Engineer: Which surface of the target does this binder cover? The target is Ribonuclease VapC from Alphaproteobacteria, and the binder is a nanobody of 114 residues. Both chains are numbered sequentially from their first residue.

Target sequence: MSIYLDTSVLVALWSNEPMTFAVQKWMSQQRTENLCISRWCITEFSSAMAGKLQIGSITEYERAEALAAFGNAARRSFSVLEVDQHAFQRAAIFANQADLRVRSGDALHLAVAAGEGLPIVTFDQRMQAAAKALGIEVVNF

Starting binder sequence: QVQLVESGGGLVQAGGSLRLSCAASGSSFRINFMGWYRQAPGKQRELVAAISVGGSANYADSVKGRFTLSRDNAKNTVYLQMNSLKPEDTAVYYCNVIPSSAYWGQGTQVTVSS

Analyst: It covers a mostly helical patch. On the target, Leu13, Trp14, Phe21 and Met27 give it a greasy character, while Gln24, Lys25, Glu65 and Asn72 add polar and charged groups. From the binder, Phe33 in CDR1 and Pro99 in CDR3 both reach target Trp14. Ile98 in CDR3 lies on Gln24, Val53 in CDR2 on Glu65, and Leu47, Ala50, Asn58 and Ala60 gather around Phe21. Every structure here is a model, and "better" or "worse" reflects a computed interface score, not a measured affinity.

Engineer: Step 1 makes two mutations: glycine 54 to serine in CDR2 and serine 100 to glutamine in CDR3. Gly54 only grazes target Glu65, and Ser100 only grazes Thr32. What happens?

Analyst: The pair is expected to enhance affinity, so both mutations enter the baseline. Ser54 now hydrogen-bonds to target Glu62 and rests against it, while the Gln100 side chain hydrogen-bonds to the backbone of Met27 and Gln30. Pro99 gives up Ala73 and Phe78. The likely gain is polar side chains meeting polar partners, but the step can't divide the credit.

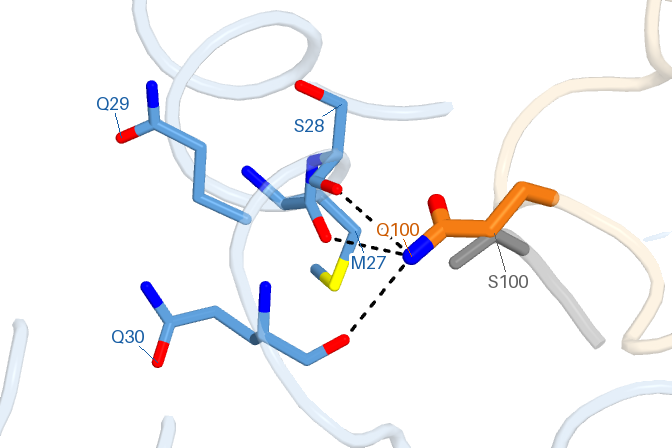
Serine 100 to glutamine, with the old side chain in gray, the new one in orange and target residues Met27, Ser28, Gln29 and Gln30 in blue. Each close-up shows one of several predicted models, with close polar atoms joined by dashes; the discussion ignores those that don't recur across predictions.

Engineer: Step 2 changes isoleucine 31 to glutamate in CDR1 and proline 99 to tyrosine in CDR3. In the baseline, Ile31 has only slight contact with target Glu65, while Pro99 sits against Leu13, Trp14 and Met27.

Analyst: Predicted binding is weaker, and the baseline stands. Glu31 gains a hydrogen bond to target Asn72, and Tyr99 covers Trp14 and Ala73 but leaves Leu13 and Met27. Gln100 also loses its bond to the Met27 backbone, and Ala50 loses Phe21. A new negative charge near Glu65 may be unfavorable, though the effects of the two mutations can't be separated.

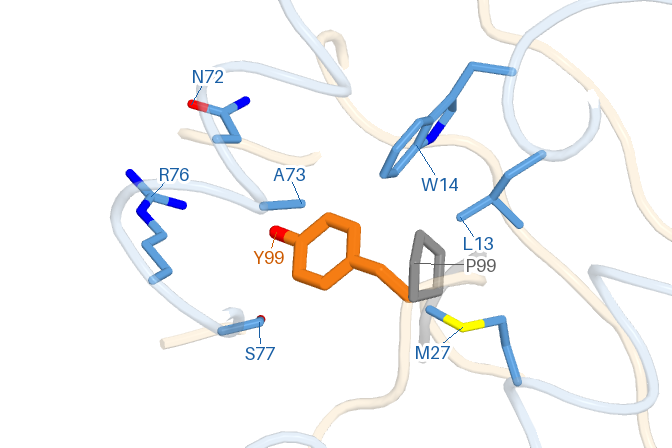
Proline 99 to tyrosine, beside target residues Leu13, Trp14, Met27, Asn72, Ala73, Arg76 and Ser77.

Engineer: Step 3 is a single mutation, isoleucine 98 to phenylalanine in CDR3. Ile98 lies against target Gln24. Does a larger hydrophobic side chain do more there?

Analyst: By the score the variant is inferior, so isoleucine stays. Phe98 does reach further, touching Leu13 and Met27 as well as Gln24. However, the neighboring Gln100 loses its hydrogen bond to the Met27 backbone. The extra bulk probably disturbs the loop, and the added hydrophobic contact doesn't make up for it.

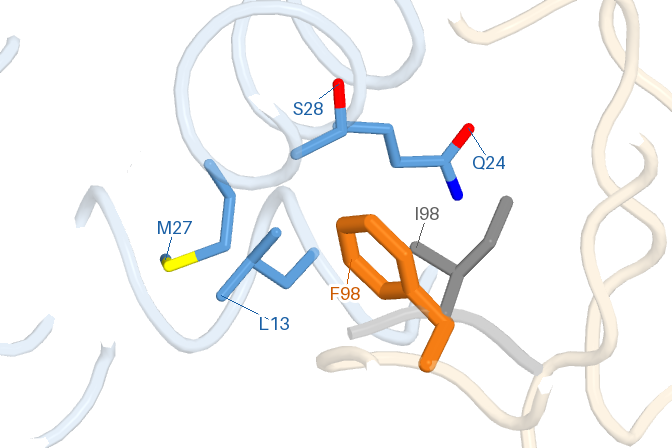
Isoleucine 98 to phenylalanine, beside target residues Leu13, Gln24, Met27 and Ser28.

Engineer: Step 4 tests position 100 alone: glutamine to isoleucine. Gln100 is the residue whose side chain bonds to the backbone of target Met27 and Gln30.

Analyst: This mutation is expected to hurt badly, and the baseline is unchanged. Ile100 rests on target Ser28 and can't replace the lost hydrogen bonds. Ser56 picks up a bond to Asn16, while Ala50 comes away from Phe21. The simplest inference is that a purely hydrophobic side chain leaves the target's polar backbone groups unsatisfied.

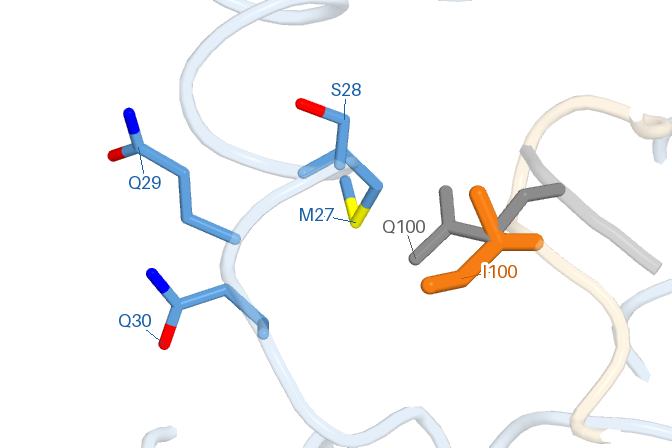
Glutamine 100 to isoleucine, beside target residues Met27, Ser28, Gln29 and Gln30.

Engineer: Step 5 goes to CDR2, with valine 53 to threonine. Val53 lies against target Tyr61 and Glu65. Is a hydroxyl useful beside that glutamate?

Analyst: The score hardly moves, so the baseline keeps valine. Thr53 stays against Glu65 and adds a hydrogen bond to it, but its contact with Tyr61 goes. Elsewhere, Pro99 regains Ala73. Threonine is close to valine in size, so a polar gain probably offsets a small hydrophobic loss.

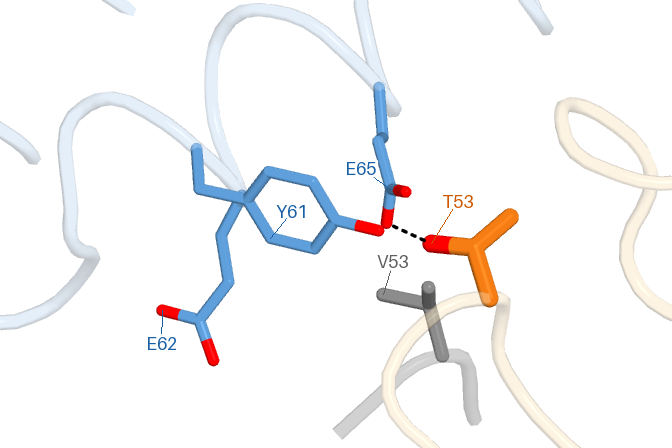
Valine 53 to threonine, beside target residues Tyr61, Glu62 and Glu65.

Engineer: Step 6 changes two CDR3 neighbors together, isoleucine 98 to threonine and proline 99 to arginine. The old pair covers Gln24 on one side and Leu13, Trp14 and Met27 on the other.

Analyst: The double mutant is expected to be a much weaker binder, and neither mutation is kept. The model doesn't settle on a reliable placement for this variant, so there are no new contacts to interpret. A plausible reading is that a polar and a charged side chain suit this greasy part of the target poorly, but which one matters more stays open.

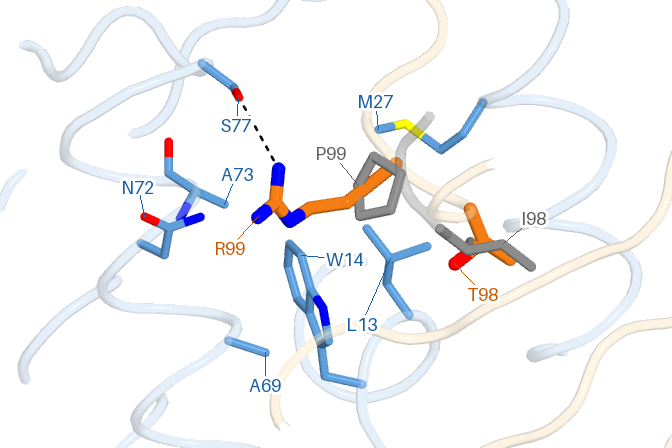
Proline 99 to arginine and isoleucine 98 to threonine, beside target residues Leu13, Trp14, Met27, Ala69, Asn72, Ala73 and Ser77.

Engineer: Step 7 is phenylalanine 33 to valine in CDR1. In the baseline, Phe33 lies against target Trp14, Thr20 and Gln24.

Analyst: Predicted binding is far weaker, and phenylalanine remains. Val33 makes only glancing contact with Leu13, Trp14 and Gln24. Pro99 gains Thr32 and Phe78, but Gln100 loses the Met27 backbone and Ala50 loses Phe21. Valine is much smaller and has no ring, so it probably leaves space beside Trp14 unfilled.

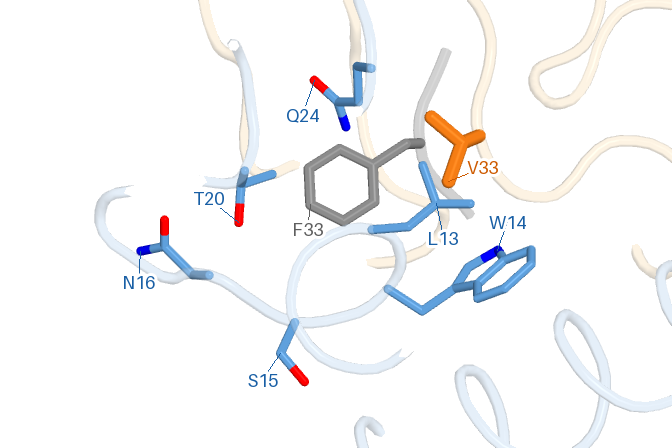
Phenylalanine 33 to valine, beside target residues Leu13, Trp14, Ser15, Asn16, Thr20 and Gln24.

Engineer: Step 8 pairs serine 54 to lysine with isoleucine 98 to tyrosine. Ser54 is bonded to target Glu62, and Ile98 sits on Gln24. Lysine would bring a positive charge toward a negative one.

Analyst: Even so, the pair is expected to reduce affinity by a large margin, and the baseline holds. Neither new side chain can be placed with confidence, so the contacts don't explain the result. Opposite charges alone evidently don't rescue the design, and the step can't say which mutation does the damage.

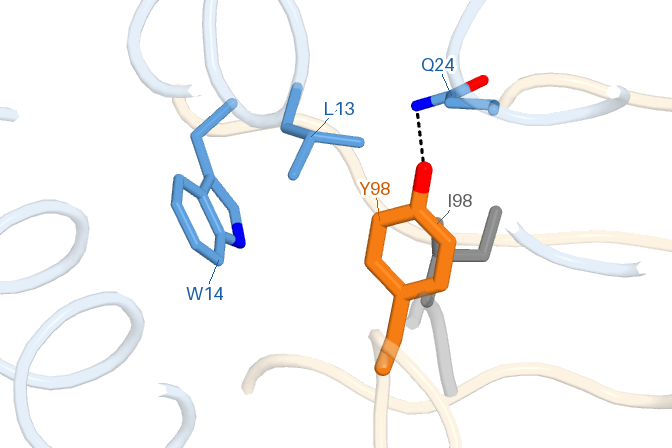
Isoleucine 98 to tyrosine, beside target residues Leu13, Trp14 and Gln24.

Engineer: Step 9 is asparagine 32 to serine in CDR1. At this point Asn32 has only light contact with target Trp14, Glu65, Ala66 and Ala69.

Analyst: It makes no real difference by the score, and asparagine is retained. Ser32 has no steady contact with the target, while Pro99 regains Ala73. The asparagine side chain was probably contributing little, so shortening it costs little.

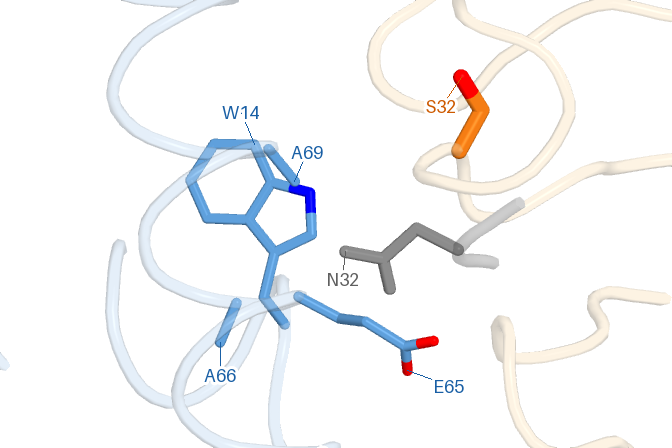
Asparagine 32 to serine, beside target residues Trp14, Glu65, Ala66 and Ala69.

Engineer: Step 10 combines phenylalanine 33 to leucine with glutamine 100 to threonine. Phe33 covers Trp14, Thr20 and Gln24, and Gln100 holds the backbone of Met27 and Gln30.

Analyst: The combination is inferior by the score, so neither is carried forward. Leu33 touches Leu13 and Gln24 but no longer Trp14, and Thr100 rests on Ser28 without the old hydrogen bonds. Arg30 gains a salt bridge to target Glu65, which isn't enough to compensate. Losing an aromatic ring and a longer polar side chain could both contribute, in proportions the step can't reveal.

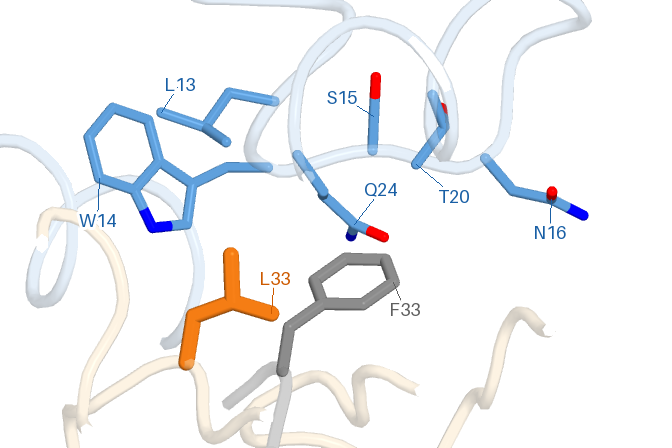
Phenylalanine 33 to leucine, beside target residues Leu13, Trp14, Ser15, Asn16, Thr20 and Gln24.

Engineer: Step 11 changes arginine 30 to lysine and phenylalanine 33 to methionine, both in CDR1. Arg30 just brushes target Glu65, and Phe33 has the contacts already described.

Analyst: Weaker binding is predicted, and the baseline stays put. Lys30 also just brushes Glu65. Met33 keeps Trp14 and Gln24 and adds Leu13, but leaves Thr20. Asn32 gains a hydrogen bond to Asn72, whereas Gln100 loses the Met27 backbone. Lysine keeps arginine's positive charge, so the change at 33 is the natural suspect, though this step alone doesn't prove it.

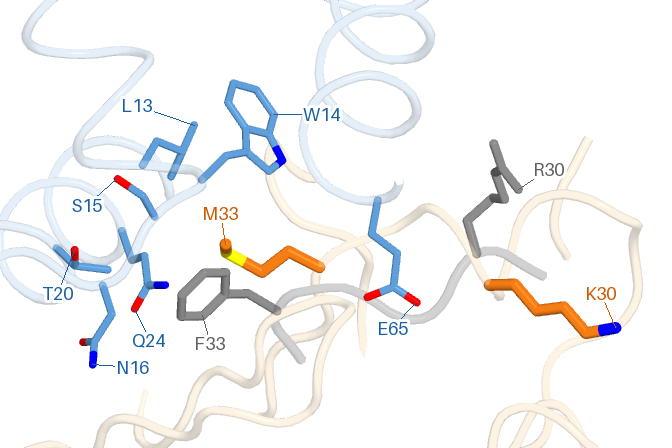
Phenylalanine 33 to methionine and arginine 30 to lysine, beside target residues Leu13, Trp14, Ser15, Asn16, Thr20, Gln24 and Glu65.

Engineer: Step 12 isolates that suspect: phenylalanine 33 to methionine, with Arg30 left alone.

Analyst: Methionine by itself is expected to hurt, so phenylalanine stays. Met33 again lies against Leu13, Trp14 and Gln24, and Asn32 again bonds to Asn72. Ala50 loses Phe21, and Ile98 loses Gln24. Methionine is hydrophobic and fairly long, so the missing aromatic ring is the likeliest shortfall.

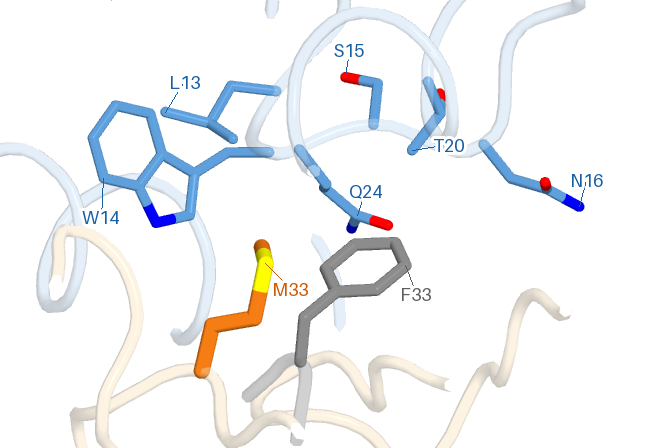
Phenylalanine 33 to methionine, beside target residues Leu13, Trp14, Ser15, Asn16, Thr20 and Gln24.

Engineer: Step 13 enlarges the end of CDR2, with asparagine 58 to tyrosine and tyrosine 59 to tryptophan. Asn58 lies against target Phe21, and Tyr59 has slight contact with the same residue.

Analyst: The double mutant is expected to be a far weaker binder and is dropped. The whole binder shifts on the target. Tyr58 meets Lys25 and hydrogen-bonds to Gln29, while Trp59 finds no steady contact. Phe33 comes off Trp14, Tyr37 off Ser28 and Leu47 off Phe21. The added bulk probably doesn't fit the original placement, but the pair leaves the responsible residue unknown.

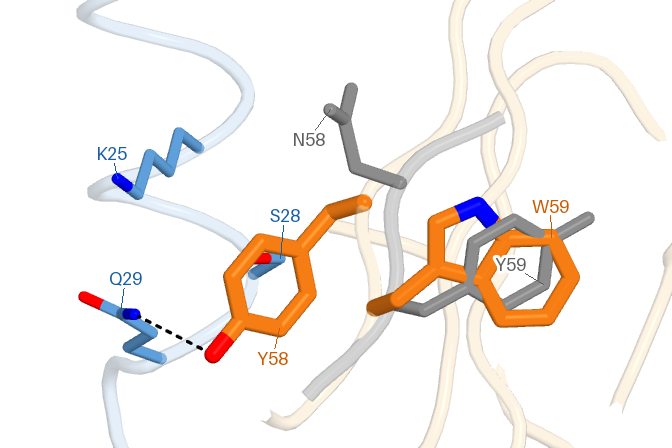
Asparagine 58 to tyrosine and tyrosine 59 to tryptophan, with the old binder laid onto the new pose, beside target residues Lys25, Ser28 and Gln29.

Engineer: Step 14 pairs phenylalanine 33 to histidine with isoleucine 98 to leucine. The first tests a more polar ring against Trp14, Thr20 and Gln24, the second a reshaped hydrophobic side chain on Gln24.

Analyst: By the score this pair is inferior, and the baseline is kept. His33 holds only Trp14, while Leu98 still covers Gln24. Pro99 regains Ala73 and Phe78, and Gln100 touches Thr32, yet Ala50 loses Phe21. A smaller, more polar ring may suit this pocket less well than phenylalanine, but leucine's share is not isolated.

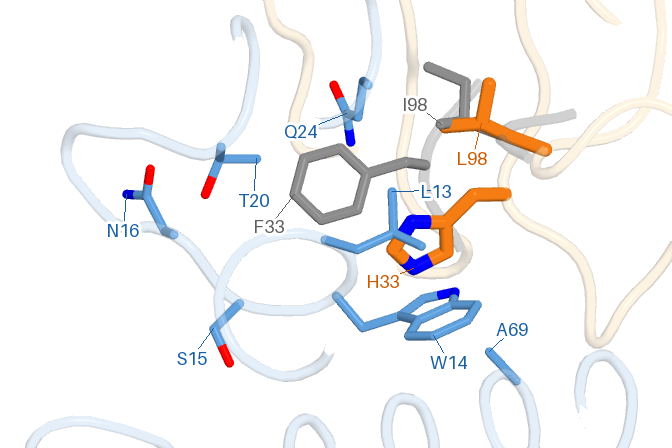
Phenylalanine 33 to histidine and isoleucine 98 to leucine, beside target residues Leu13, Trp14, Ser15, Asn16, Thr20, Gln24 and Ala69.

Engineer: Step 15 is arginine 30 to glycine in CDR1. It removes a positive side chain that only brushes target Glu65.

Analyst: The mutation is expected to help, and glycine 30 joins the baseline. The backbone of Gly30 now hydrogen-bonds to Glu65, and the neighboring Phe29 settles against Ala64, Glu65 and Ala68. Without the bulky arginine side chain, this stretch of CDR1 can probably come closer to the helix.

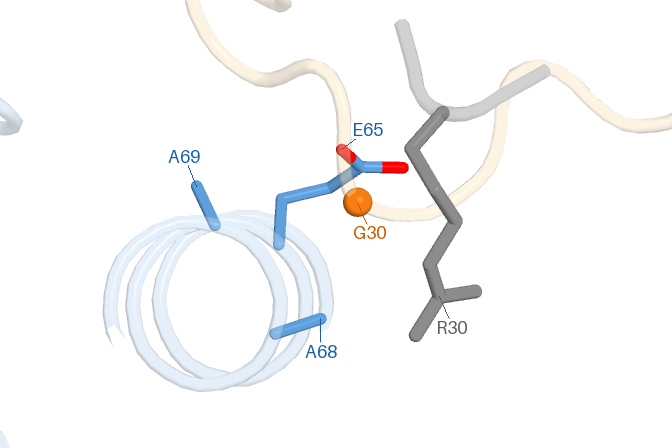
Arginine 30 to glycine, beside target residues Glu65, Ala68 and Ala69.

Engineer: Step 16 starts from that new baseline, with asparagine 32 to serine and isoleucine 98 to leucine. Asn32 now lies against Trp14 and Glu65, with a backbone bond to Glu65. Ile98 sits on Gln24, with a backbone bond to Trp14.

Analyst: Predicted binding is much weaker, so both are rejected. Ser32 is left with a slight touch on Asn72, and Leu98 keeps Gln24 but not the backbone bond. Phe29 also loses its contacts with Ala64, Glu65 and Ala68. The CDR1 arrangement gained with glycine 30 seems to come undone, but the step doesn't show which mutation causes it.

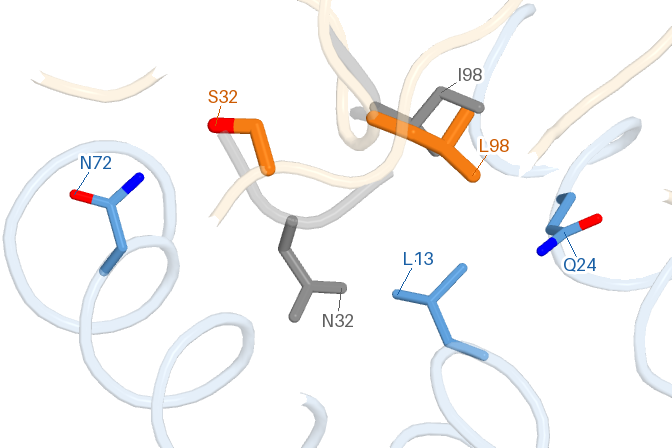
Asparagine 32 to serine and isoleucine 98 to leucine, with the old binder laid onto the new pose, beside target residues Leu13, Gln24 and Asn72.

Engineer: Step 17 is serine 52 to asparagine in CDR2. Ser52 has only marginal contact with target Asn16.

Analyst: It is expected to hurt, and by a wide margin, so serine stays. Asn52 has the same marginal contact with Asn16. The losses lie in CDR1: Phe29 leaves Ala64, and the backbones of Gly30 and Asn32 lose their bonds to Glu65. The larger side chain may disturb the neighboring loop, but the direct contacts at 52 don't explain the result.

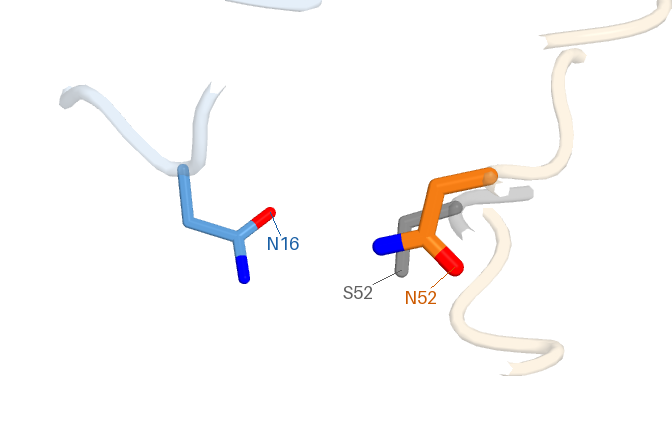
Serine 52 to asparagine, beside target residue Asn16.

Engineer: Step 18 returns to position 32, asparagine to glycine, removing the side chain that lies against Trp14 and Glu65.

Analyst: The two designs are level by the score, and the baseline keeps asparagine. Gly32 loses the side-chain contacts but retains the backbone hydrogen bond to Glu65. That suggests the backbone matters more here than the side chain.

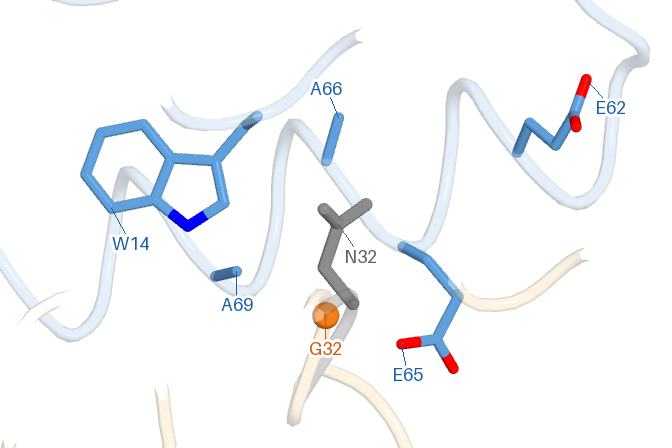
Asparagine 32 to glycine, beside target residues Trp14, Glu62, Glu65, Ala66 and Ala69.

Engineer: Which design is best overall, and how does it differ from the start?

Analyst: It is the baseline set at step 15, carrying glycine 30, serine 54 and glutamine 100. It is far superior to the starting design by the score.

Final binder sequence: QVQLVESGGGLVQAGGSLRLSCAASGSSFGINFMGWYRQAPGKQRELVAAISVSGSANYADSVKGRFTLSRDNAKNTVYLQMNSLKPEDTAVYYCNVIPQSAYWGQGTQVTVSS

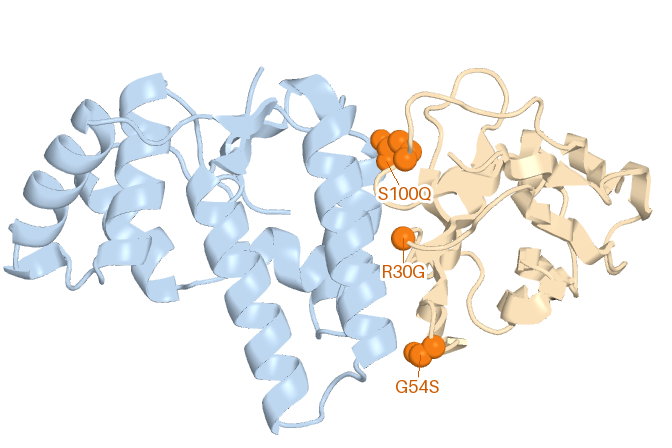
The whole final complex, with the target in pale blue, the binder in pale orange and the side chains that differ from the start as orange spheres.

Engineer: What, then, does this target want from a binder?

Analyst: The predictions favor a large, hydrophobic aromatic side chain at position 33, against Trp14, Thr20 and Gln24. Valine and methionine fall short on their own, and leucine and histidine do so in pairs. In CDR3 they favor isoleucine at 98, where phenylalanine alone is worse and threonine, tyrosine and leucine fail only in company. Proline 99 suits the greasy patch of Leu13, Trp14 and Met27, though its replacements were never tested alone. Position 100 wants a side chain that can hydrogen-bond to the target backbone around Met27. Glutamine does this, and isoleucine is far worse.

Near Glu65, a small residue at 30 is favored over arginine, letting the CDR1 backbone and Phe29 approach. Side chains at 32 and 53 look more forgiving: serine or glycine at 32, and threonine at 53, change little when tested alone. Serine 54 arrived alongside glutamine 100, so its own value is uncertain.

What to avoid is extra bulk at 52 and, more tentatively, at 58 and 59, as well as trading CDR3's hydrophobic residues for polar or charged ones. New contacts also need checking against what they displace, since several weaker variants gain some while losing others.